# Mutating an antibody Fv against a bacterial glycosyltransferase family 2 protein

The target is a bacterial glycosyltransferase family 2 protein, possibly a single domain of it: MDKKTVSLIIPCYNEENNIRFACQEISQVCSKLHHKYEFEALFVDDGSTDNTVLEITQLKKKHPNIELIEFSKNFGKEIATTAGIHNCQGDCCVIIDADMQYPIEKLPEFLDKWEQGNEVVVGIRDKKRQIIL

The starting Fv, with VH and VL each numbered sequentially, is: VH: DVQLQESGPSLVKPSQTLSLTCSVTGDSIEGQTWSWIRKFPGNRLEYMGFVFDDEDNYYNPSLKSRISITRDTSKNQYYLDLNSVTTEDTATYYCANLGDGYWGQGTLVTVSA VL: DIVLTQSPATLSVTPGNSVSLSCRASQSVKKRLHWYQQKSHESPRLLIKYSNMKESGIPSRFSGSGSGTDFTLSINSVETEDFGMYFCQQQDNPSRTFGGGTKLEIK

Co-folded model of the target and the binder:
């Protein structure tokens, strides 16, 4: 019996003021979905020069399902996103901007569409679909 | 489903502390943001603040020295304390989960000698 | 802090006509602007999130638009049940503020 895992990929560059609130908004949506899914969050720090990494590190202490990849310098959002996709463990990946410009409240809708339109192999890292927010 | 219910005094004297409770049923308060909002006579709404967990909250700067918002997960309740009230704090007080659009019925608190 | 200015303060309309309500922010809130309806003796009701995302159960005659500082709530063919107060609210973290409201009343 398999409960699917959803990996949330959060690329970050100088987002010290947004990390805390991204976590809150993600938590609120995920709390309504934990009966169907398990969630992991992978923050990819793209070489931030502010307190972004410190903020993420504090979140990791409180939340065992949060992970961090830290770049030595800024490589750009596309590279940070790709690193997140390659390092996630979930059955699908969802890209979330750290400033929460896209409403995370659409996540259940996107996950429903994902499940309707695929022949998913549980436990795979070779999933055919990605949800890009 | 999820319901929010405010409780507390309807009359508070100036200089006292206004204390309200929001009781939440139908879901756990853990992992969610819980707000207090008030509506003044004349239909003006003011966002007062939120609590997410014991260490993660936000207060409106205009209230920052007087307000405290806390929670008790074992009772599934969260609280508003507003110190040193004046007649200008007379309002209908709402508890709310703004992310999900759930609001309590509101409770009128009058500050009067 | 971020001030939201709603105009007009009162809008009188004959049912069947269409209206637009304005909300202007003192600085950009991007798309993090929400619209509420409040009728007498009721709690606020969320209509629109994030400028243009209509909530479940809200009639199709309601729509929202705008980004940055200028936002509009439109009601096509107003019905008698639509009269009441309308508030905008911004969520440009950590700040949360409400506009002063627009009263929609029967002409």
């Amino acid at each position: 019996m398999d409960k699917k895992t959803v990996s949330l990929i959060i690329p970050c560059y100088n987002e010290e003021n947004n990390i805390r609130f991204a976590c809150q908004e993600i938590s609120q949506v995920c709390s309504k979905l934990h009966h169907k899914y398990e969630f992991e969050a992978l923050f990819v720090d793209d070489g931030s020069t502010d307190n972004t990494v410190l903020e993420i590190t504090q979140l990791k202490k409180k939340h065992p399902n949060i992970e961090l990849i830290e770049f030595s310098k800024n490589f750009g959002k596309e590279i940070a996103t790709t690193a997140g996709i390659h390092n996630c463990q979930g059955d699908c990946c969802v890209i979330i901007d750290a400033d929460m410009q896209y409403p995370i409240e659409k996540l259940p809708e996107f996950l429903d569409k994902w499940e309707q339109g695929n022949e998913v192999v549980v436990g795979i890292r070779d999933k055919k679909r990605q949800i890009i927010l | 489903d999820v319901q929010l219910q405010e409780s507390g005094p309807s009359l508070v004297k100036p200089s006292q502390t206004l204390s309200l409770t929001c009781s939440v049923t139908g879901d756990s308060i853990e992992g969610q943001t819980w707000s207090w909002i008030r509506k003044f006579p004349g239909n003006r709404l003011e966002y007062m603040g939120f609590v997410f967990d014991d260490e993660d909250n936000y207060y409106n700067p205009s209230l920052k020295s007087r307000i405290s918002i806390t929670r008790d997960t074992s009772k599934n309740q969260y609280y508003l304390d507003l110190n040193s009230v004046t007649t200008e704090d007379t309002a209908t007080y709402y508890c709310a989960n703004l992310g999900d659009g759930y609001w309590g019925q509101g409770t009128l608190v009058t500050v009067s000698a | 802090d971020i001030v939201l200015t709603q105009s007009p303060a009162t809008l009188s309309v004959t049912p069947g006509n269409s209206v637009s309500l304005s909300c202007r922010a003192s600085q950009s809130v991007k798309k993090r602007l929400h619209w509420y309806q409040q009728k007498s003796h009721e709690s606020p009701r969320l209509l629109i999130k994030y400028s243009n995302m209509k909530e479940s159960g809200i009639p199709s005659r309601f729509s929202g638009s705008g980004s940055g500082t200028d936002f509009t709530l439109s009601i096509n063919s107003v019905e008698t049940e639509d009269f009441g107060m309308y508030f905008c609210q911004q969520q440009d973290n950590p700040s949360r503020t409400f506009g002063g409201g627009t009263k929609l009343e029967i002409k």

All structures and effects described here come from computational prediction, and none has been measured.

## VH D100R

Here VH D100R sharply lowers predicted binding relative to the starting Fv, our first reference. In CDR-H3, D100 lies against target K32 and forms a salt bridge with it. Arginine still reaches that lysine, but brings a positive charge next to another, and the likely cost is repulsion where there was attraction. A backbone hydrogen bond between VH G31 and target Q28 also disappears. The reference keeps D100.

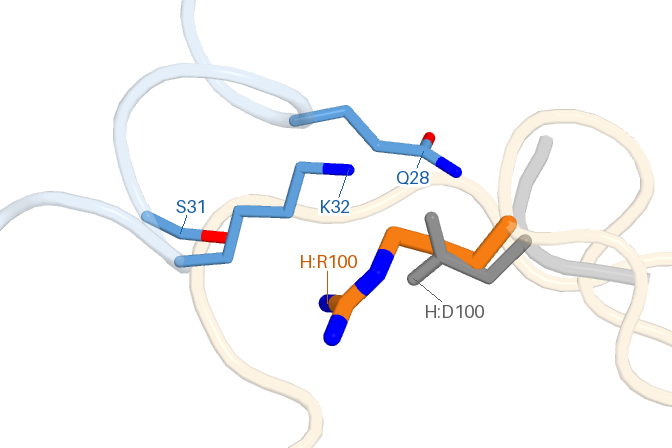
VH D100R near target Q28, S31 and K32, with the old side chain in gray, the new one in orange and target residues in blue. Dashes in these pictures mark polar contacts in a single prediction; the description keeps to bonds found in a majority of the models.

## VH Y58K

For the VH Y58K variant, the predicted affinity declines steeply. Y58, in CDR-H2, only grazes target R20, yet with lysine in its place the complex can no longer be modelled with confidence. So light a contact does not explain the result, although the ring may help support the loop. The mutation is dropped.

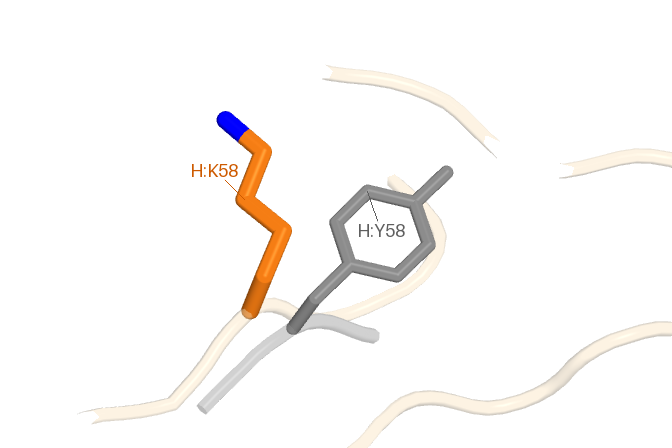
VH Y58K, with no target residue close enough to be drawn.

## VH F52Y

VH F52Y greatly weakens the modelled affinity for the target. The CDR-H2 phenylalanine rests against Q24 and S27 on a target helix, whereas the tyrosine variant finds no reliable binding arrangement. Tyrosine adds only a hydroxyl, so one possible reading is that the ring's tip has no room or hydrogen-bond partner for it. F52 stays.

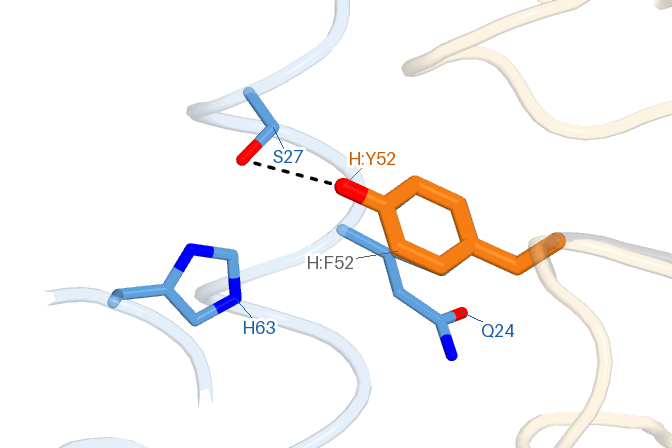
VH F52Y beside target Q24, S27 and H63.

## VH T33R and G99M with VL K30S and Q91S

For the variant combining VH T33R, VH G99M, VL K30S and VL Q91S, binding is predicted to deteriorate severely. In the reference, VH T33 in CDR-H1 hydrogen-bonds through its backbone to target Q28, and VL K30 in CDR-L1 leans on target Q101. VH G99 in CDR-H3 skims target Q28 and E105, while VL Q91 in CDR-L3 skims target E25.

The mutations enlarge both VH residues and shorten both VL residues, and no dependable complex emerges. This design alone cannot tell us which change is responsible, and the set is discarded.

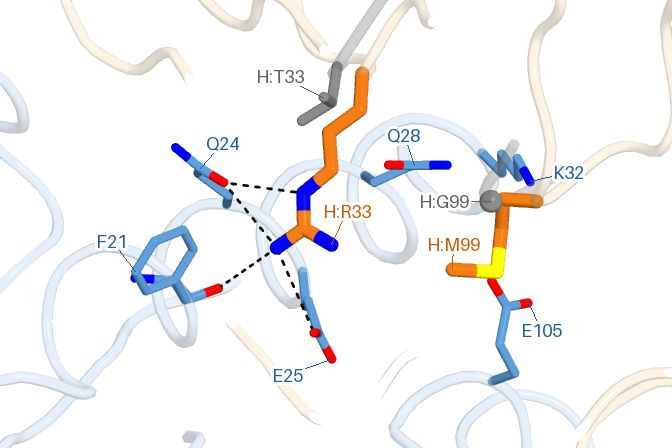
VH T33R and G99M among target F21, Q24, E25, Q28, K32 and E105.

## VH D56Q

Here VH D56Q lowers computed binding. The CDR-H2 aspartate makes a salt bridge with target R20 and a hydrogen bond with target Q24. Glutamine, longer and uncharged, merely brushes them, and neighboring VH N57 loses its backbone hydrogen bond to R20. The carboxylate appears to hold this stretch of loop against the helix, and the reference retains it.

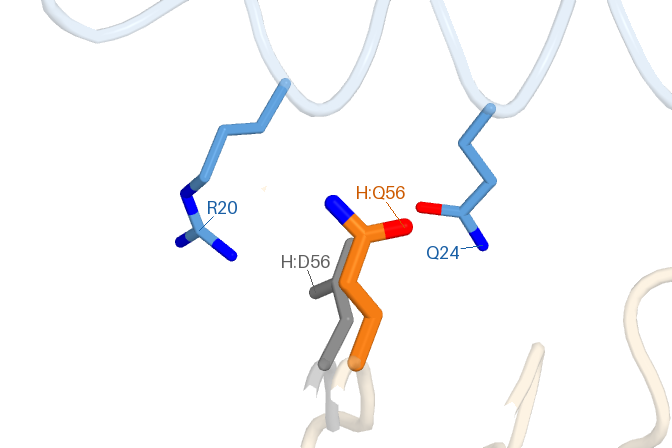
VH D56Q facing target R20 and Q24.

## VH G99M

For the VH G99M variant, the predicted affinity improves. With no side chain, the CDR-H3 glycine hardly reaches target Q28 and E105. Methionine settles against both, and against target E25 too. Even polar residues have carbon stems that a flexible, nonpolar side chain can cover, so the gain plausibly comes from filling empty space.

This design becomes the reference. It also shows that G99M alone does not account for the poor result of the earlier combination.

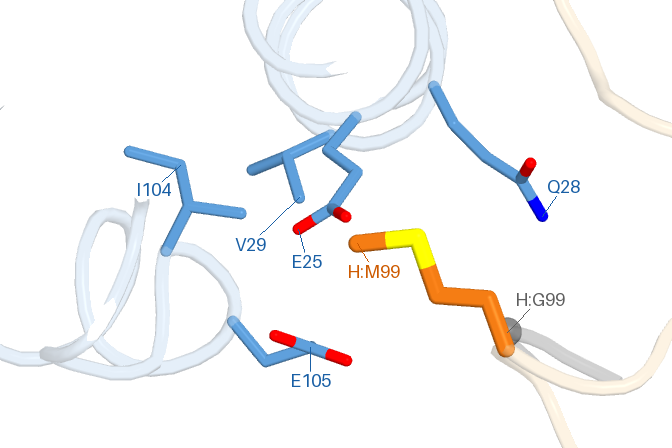
VH G99M surrounded by target E25, Q28, V29, I104 and E105.

## VL K49L

VL K49L weakens the expected affinity for the target. Although K49 is a framework residue, it forms a salt bridge with target E105. Leucine, shorter and neutral, makes no lasting contact. Farther away, target K32 loses its salt bridge with VH D27 and its hydrogen bond with VH Q32, so the cost may extend beyond the local charge pair. K49 is kept.

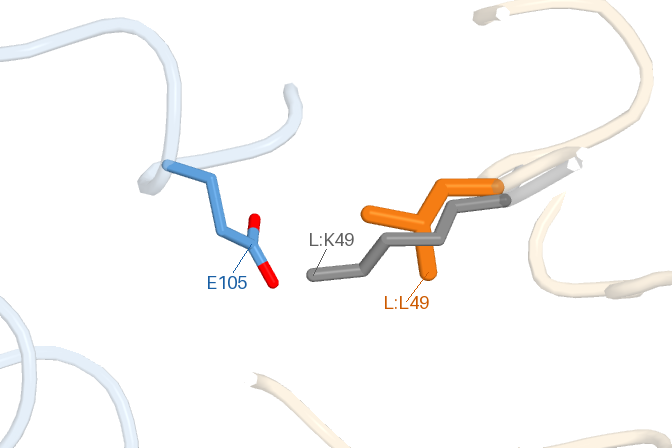
VL K49L next to target E105.

## VH E55D

For the VH E55D variant, binding to the target probably improves in the prediction. The CDR-H2 glutamate has no stable partner on the target, but aspartate forms a salt bridge with target K62. Both carry the same charge, which suggests that the shorter, less flexible side chain positions it better. E55D joins G99M in the reference.

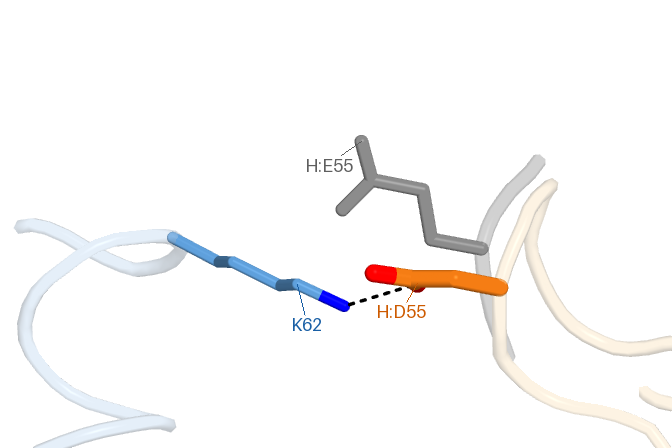
VH E55D and target K62.

## VL N93G

Here VL N93G lowers predicted binding. In CDR-L3, N93 sits against target F21 and hydrogen-bonds to target E25. Glycine gives up both interactions and may also loosen the loop. The salt bridge between VH D27 and target K32 is lost as well. The asparagine stays.

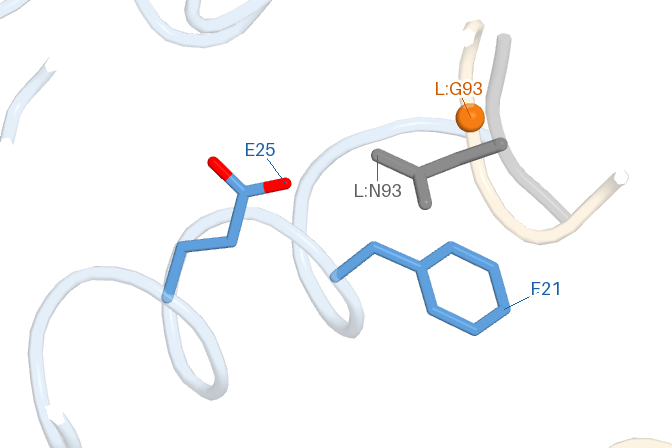
VL N93G near target F21 and E25.

## VH D56S

For the VH D56S variant, the modelled affinity declines sharply. Serine loses the salt bridge to target R20 and keeps only a faint touch on target Q24. In CDR-H1, VH D27 and Q32 let go of target K32, and VH G31 releases target S27. New contacts from VH T33 and F52 to target Q28, and from VL R32 to target M100, do not compensate.

Both a longer and a smaller neutral replacement have now fared worse, pointing to the negative charge as the important feature. D56 remains.

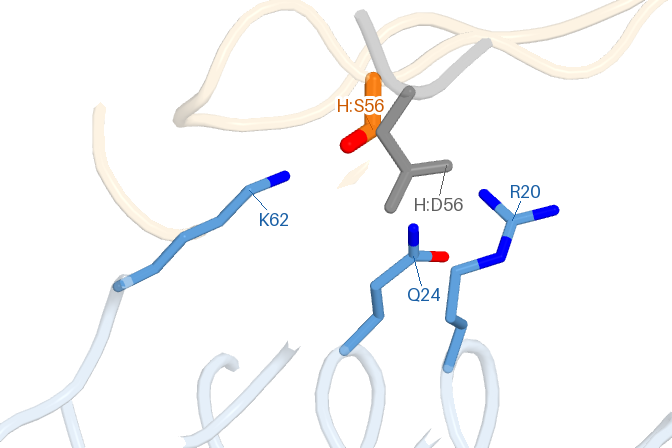
VH D56S with target R20, Q24 and K62.

## VH D27E, G31N and T33I with VL D92M

Together, VH D27E, VH G31N, VH T33I and VL D92M improve the predicted affinity for the target. The VH mutations all lie in CDR-H1. I33 preserves the backbone hydrogen bond to target Q28 and adds packing against target Q24 and E25, as suits a branched hydrocarbon side chain. N31 rests on target S31, where glycine had a backbone hydrogen bond to target S27. E27 gives up the aspartate's salt bridge and scarcely reaches target K32.

In CDR-L3, VL position 92 makes no consistent target contact with either side chain. Elsewhere, VH Q32 gains hydrogen bonds to target Q28 and S31, and VL Q91 gains one to target E25. A closer fit along the helix could explain the improvement, but no single mutation can be credited. All four enter the reference.

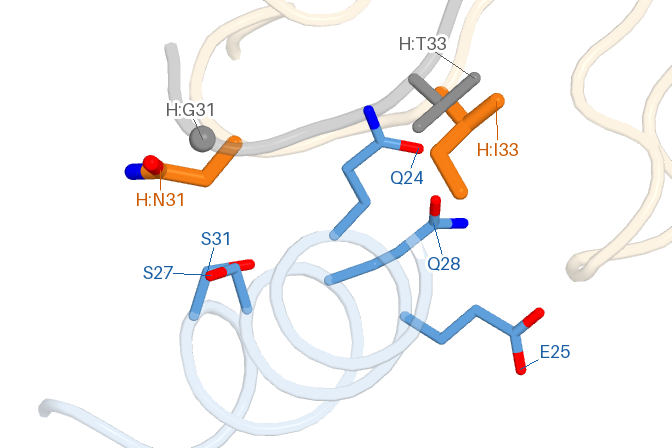
VH G31N and T33I along target Q24, E25, S27, Q28 and S31.

## VH F50G

For the VH F50G variant, predicted binding persists roughly unchanged. The CDR-H2 ring covers target F21 and Q24, and glycine removes that packing. VH Q32 also loses its hydrogen bond to target S31. However, VH Y58 now meets F21, VH D56 presses against Q24, and VL R32 reaches target Q101. These contacts may offset the loss, but with no clear gain the reference keeps F50.

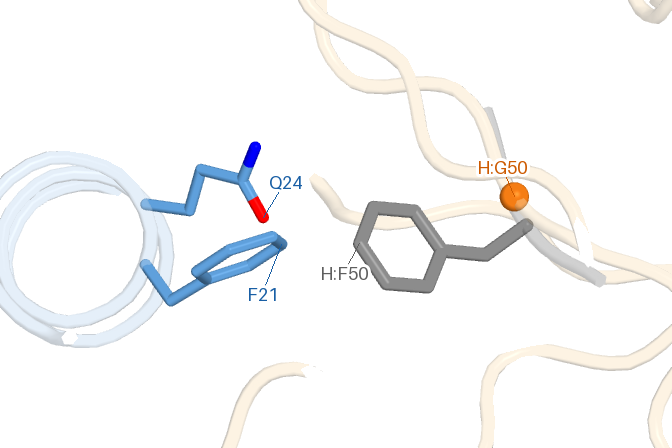
VH F50G opposite target F21 and Q24.

## VL P94L

Here VL P94L lowers computed binding. The CDR-L3 proline lies against target F21. Leucine touches both F21 and target R20, and VL R32 also comes into contact with F21. Meanwhile, VH F50 separates from F21, VH I33 from target E25, and VH Q32 loses its hydrogen bond to target Q28. The bulkier residue, lacking proline's backbone restraint, may disturb the fit of its neighbors. P94 is retained.

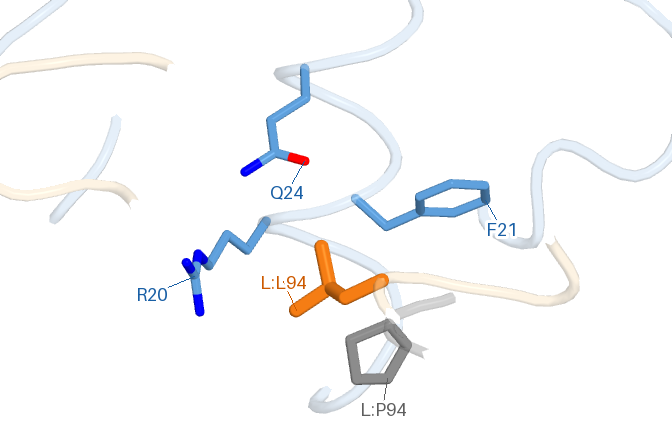
VL P94L beside target R20, F21 and Q24.

## VL Q91S

For the VL Q91S variant, the predicted affinity holds about steady. The CDR-L3 glutamine hydrogen-bonds to target E25, while the shorter serine has no persistent target contact. That bond seems dispensable, perhaps because VL R32 and N93 also engage E25. The reference is unchanged.

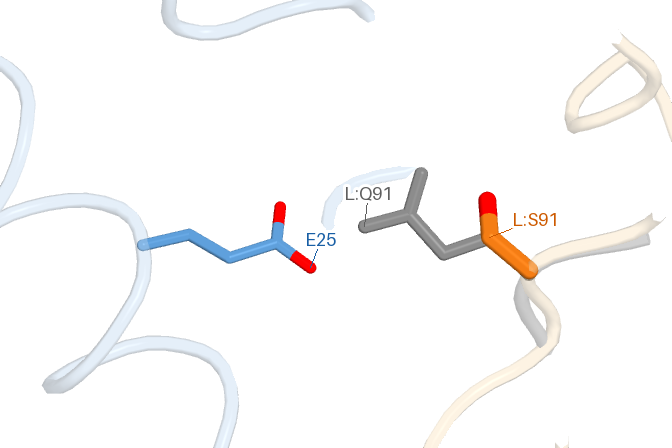
VL Q91S near target E25.

## VH D100Y

VH D100Y leaves the expected affinity for the target much as it is. In the current reference, D100 hydrogen-bonds to target Q28 as well as pairing with target K32. Tyrosine instead lies against the lysine and hydrogen-bonds to the backbone of Q28. VH Q32 shifts its bond to that backbone too, VH I33 trades target E25 for Q28, and VH F50 leaves target F21.

Aromatic packing can apparently substitute for the salt bridge. That suggests the earlier arginine suffered largely from its positive charge, though it was tested in a different reference. D100 stays.

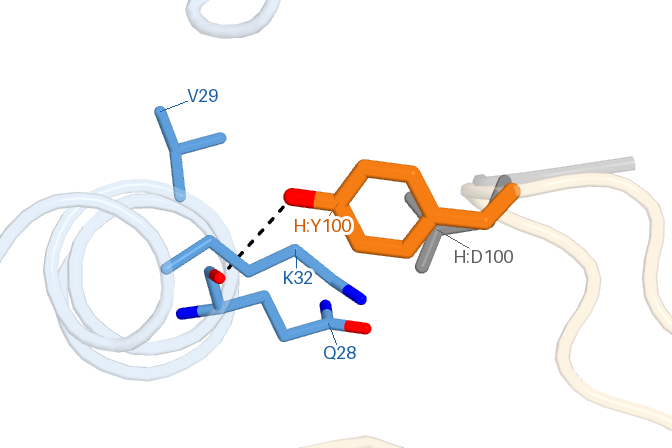
VH D100Y with target Q28, V29 and K32.

## The resulting Fv

The best design overall carries VH D27E, G31N, T33I, E55D and G99M, together with VL D92M. It is predicted to bind far better than the starting Fv, and its interface is modelled with confidence.

Its sequence is: VH: DVQLQESGPSLVKPSQTLSLTCSVTGESIENQIWSWIRKFPGNRLEYMGFVFDDDDNYYNPSLKSRISITRDTSKNQYYLDLNSVTTEDTATYYCANLMDGYWGQGTLVTVSA VL: DIVLTQSPATLSVTPGNSVSLSCRASQSVKKRLHWYQQKSHESPRLLIKYSNMKESGIPSRFSGSGSGTDFTLSINSVETEDFGMYFCQQQMNPSRTFGGGTKLEIK

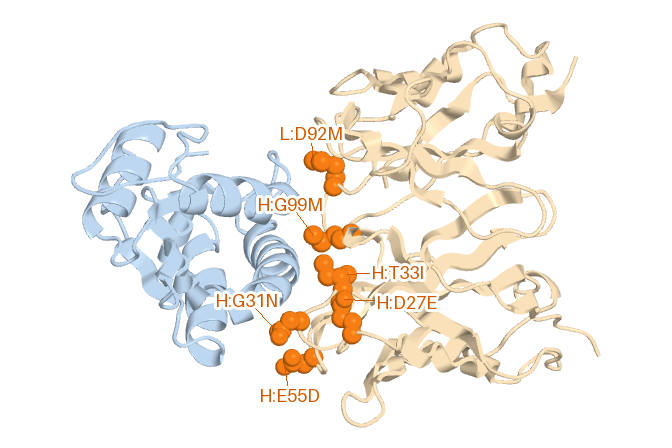
The whole final complex, with the target in pale blue, the Fv in pale orange and the side chains that differ from the start as orange spheres.

## What this target wants from a binder

The predictions favor close packing along the target helix from R20 to K32. Methionine at VH 99 suits the space beside target E25, Q28 and E105. Phenylalanine is preferred at VH 52, and asparagine at VL 93 and compact proline at VL 94 suit the surface around target F21. VH I33 and N31 also line the helix, though their support comes only from a combined design.

The predictions also favor well-placed complementary charges: aspartate at VH 56 for target R20, aspartate at VH 55 for target K62, and lysine at VL 49 for target E105. VH 100 accepts aspartate or tyrosine beside target K32, while VH 50 and VL 91 each tolerate a smaller residue without benefit.

The changes predicted to hurt are a positive charge at VH 100, neutral replacements at VH 56 or VL 49, tyrosine at VH 52, lysine in place of VH Y58, glycine at VL 93 and leucine at VL 94.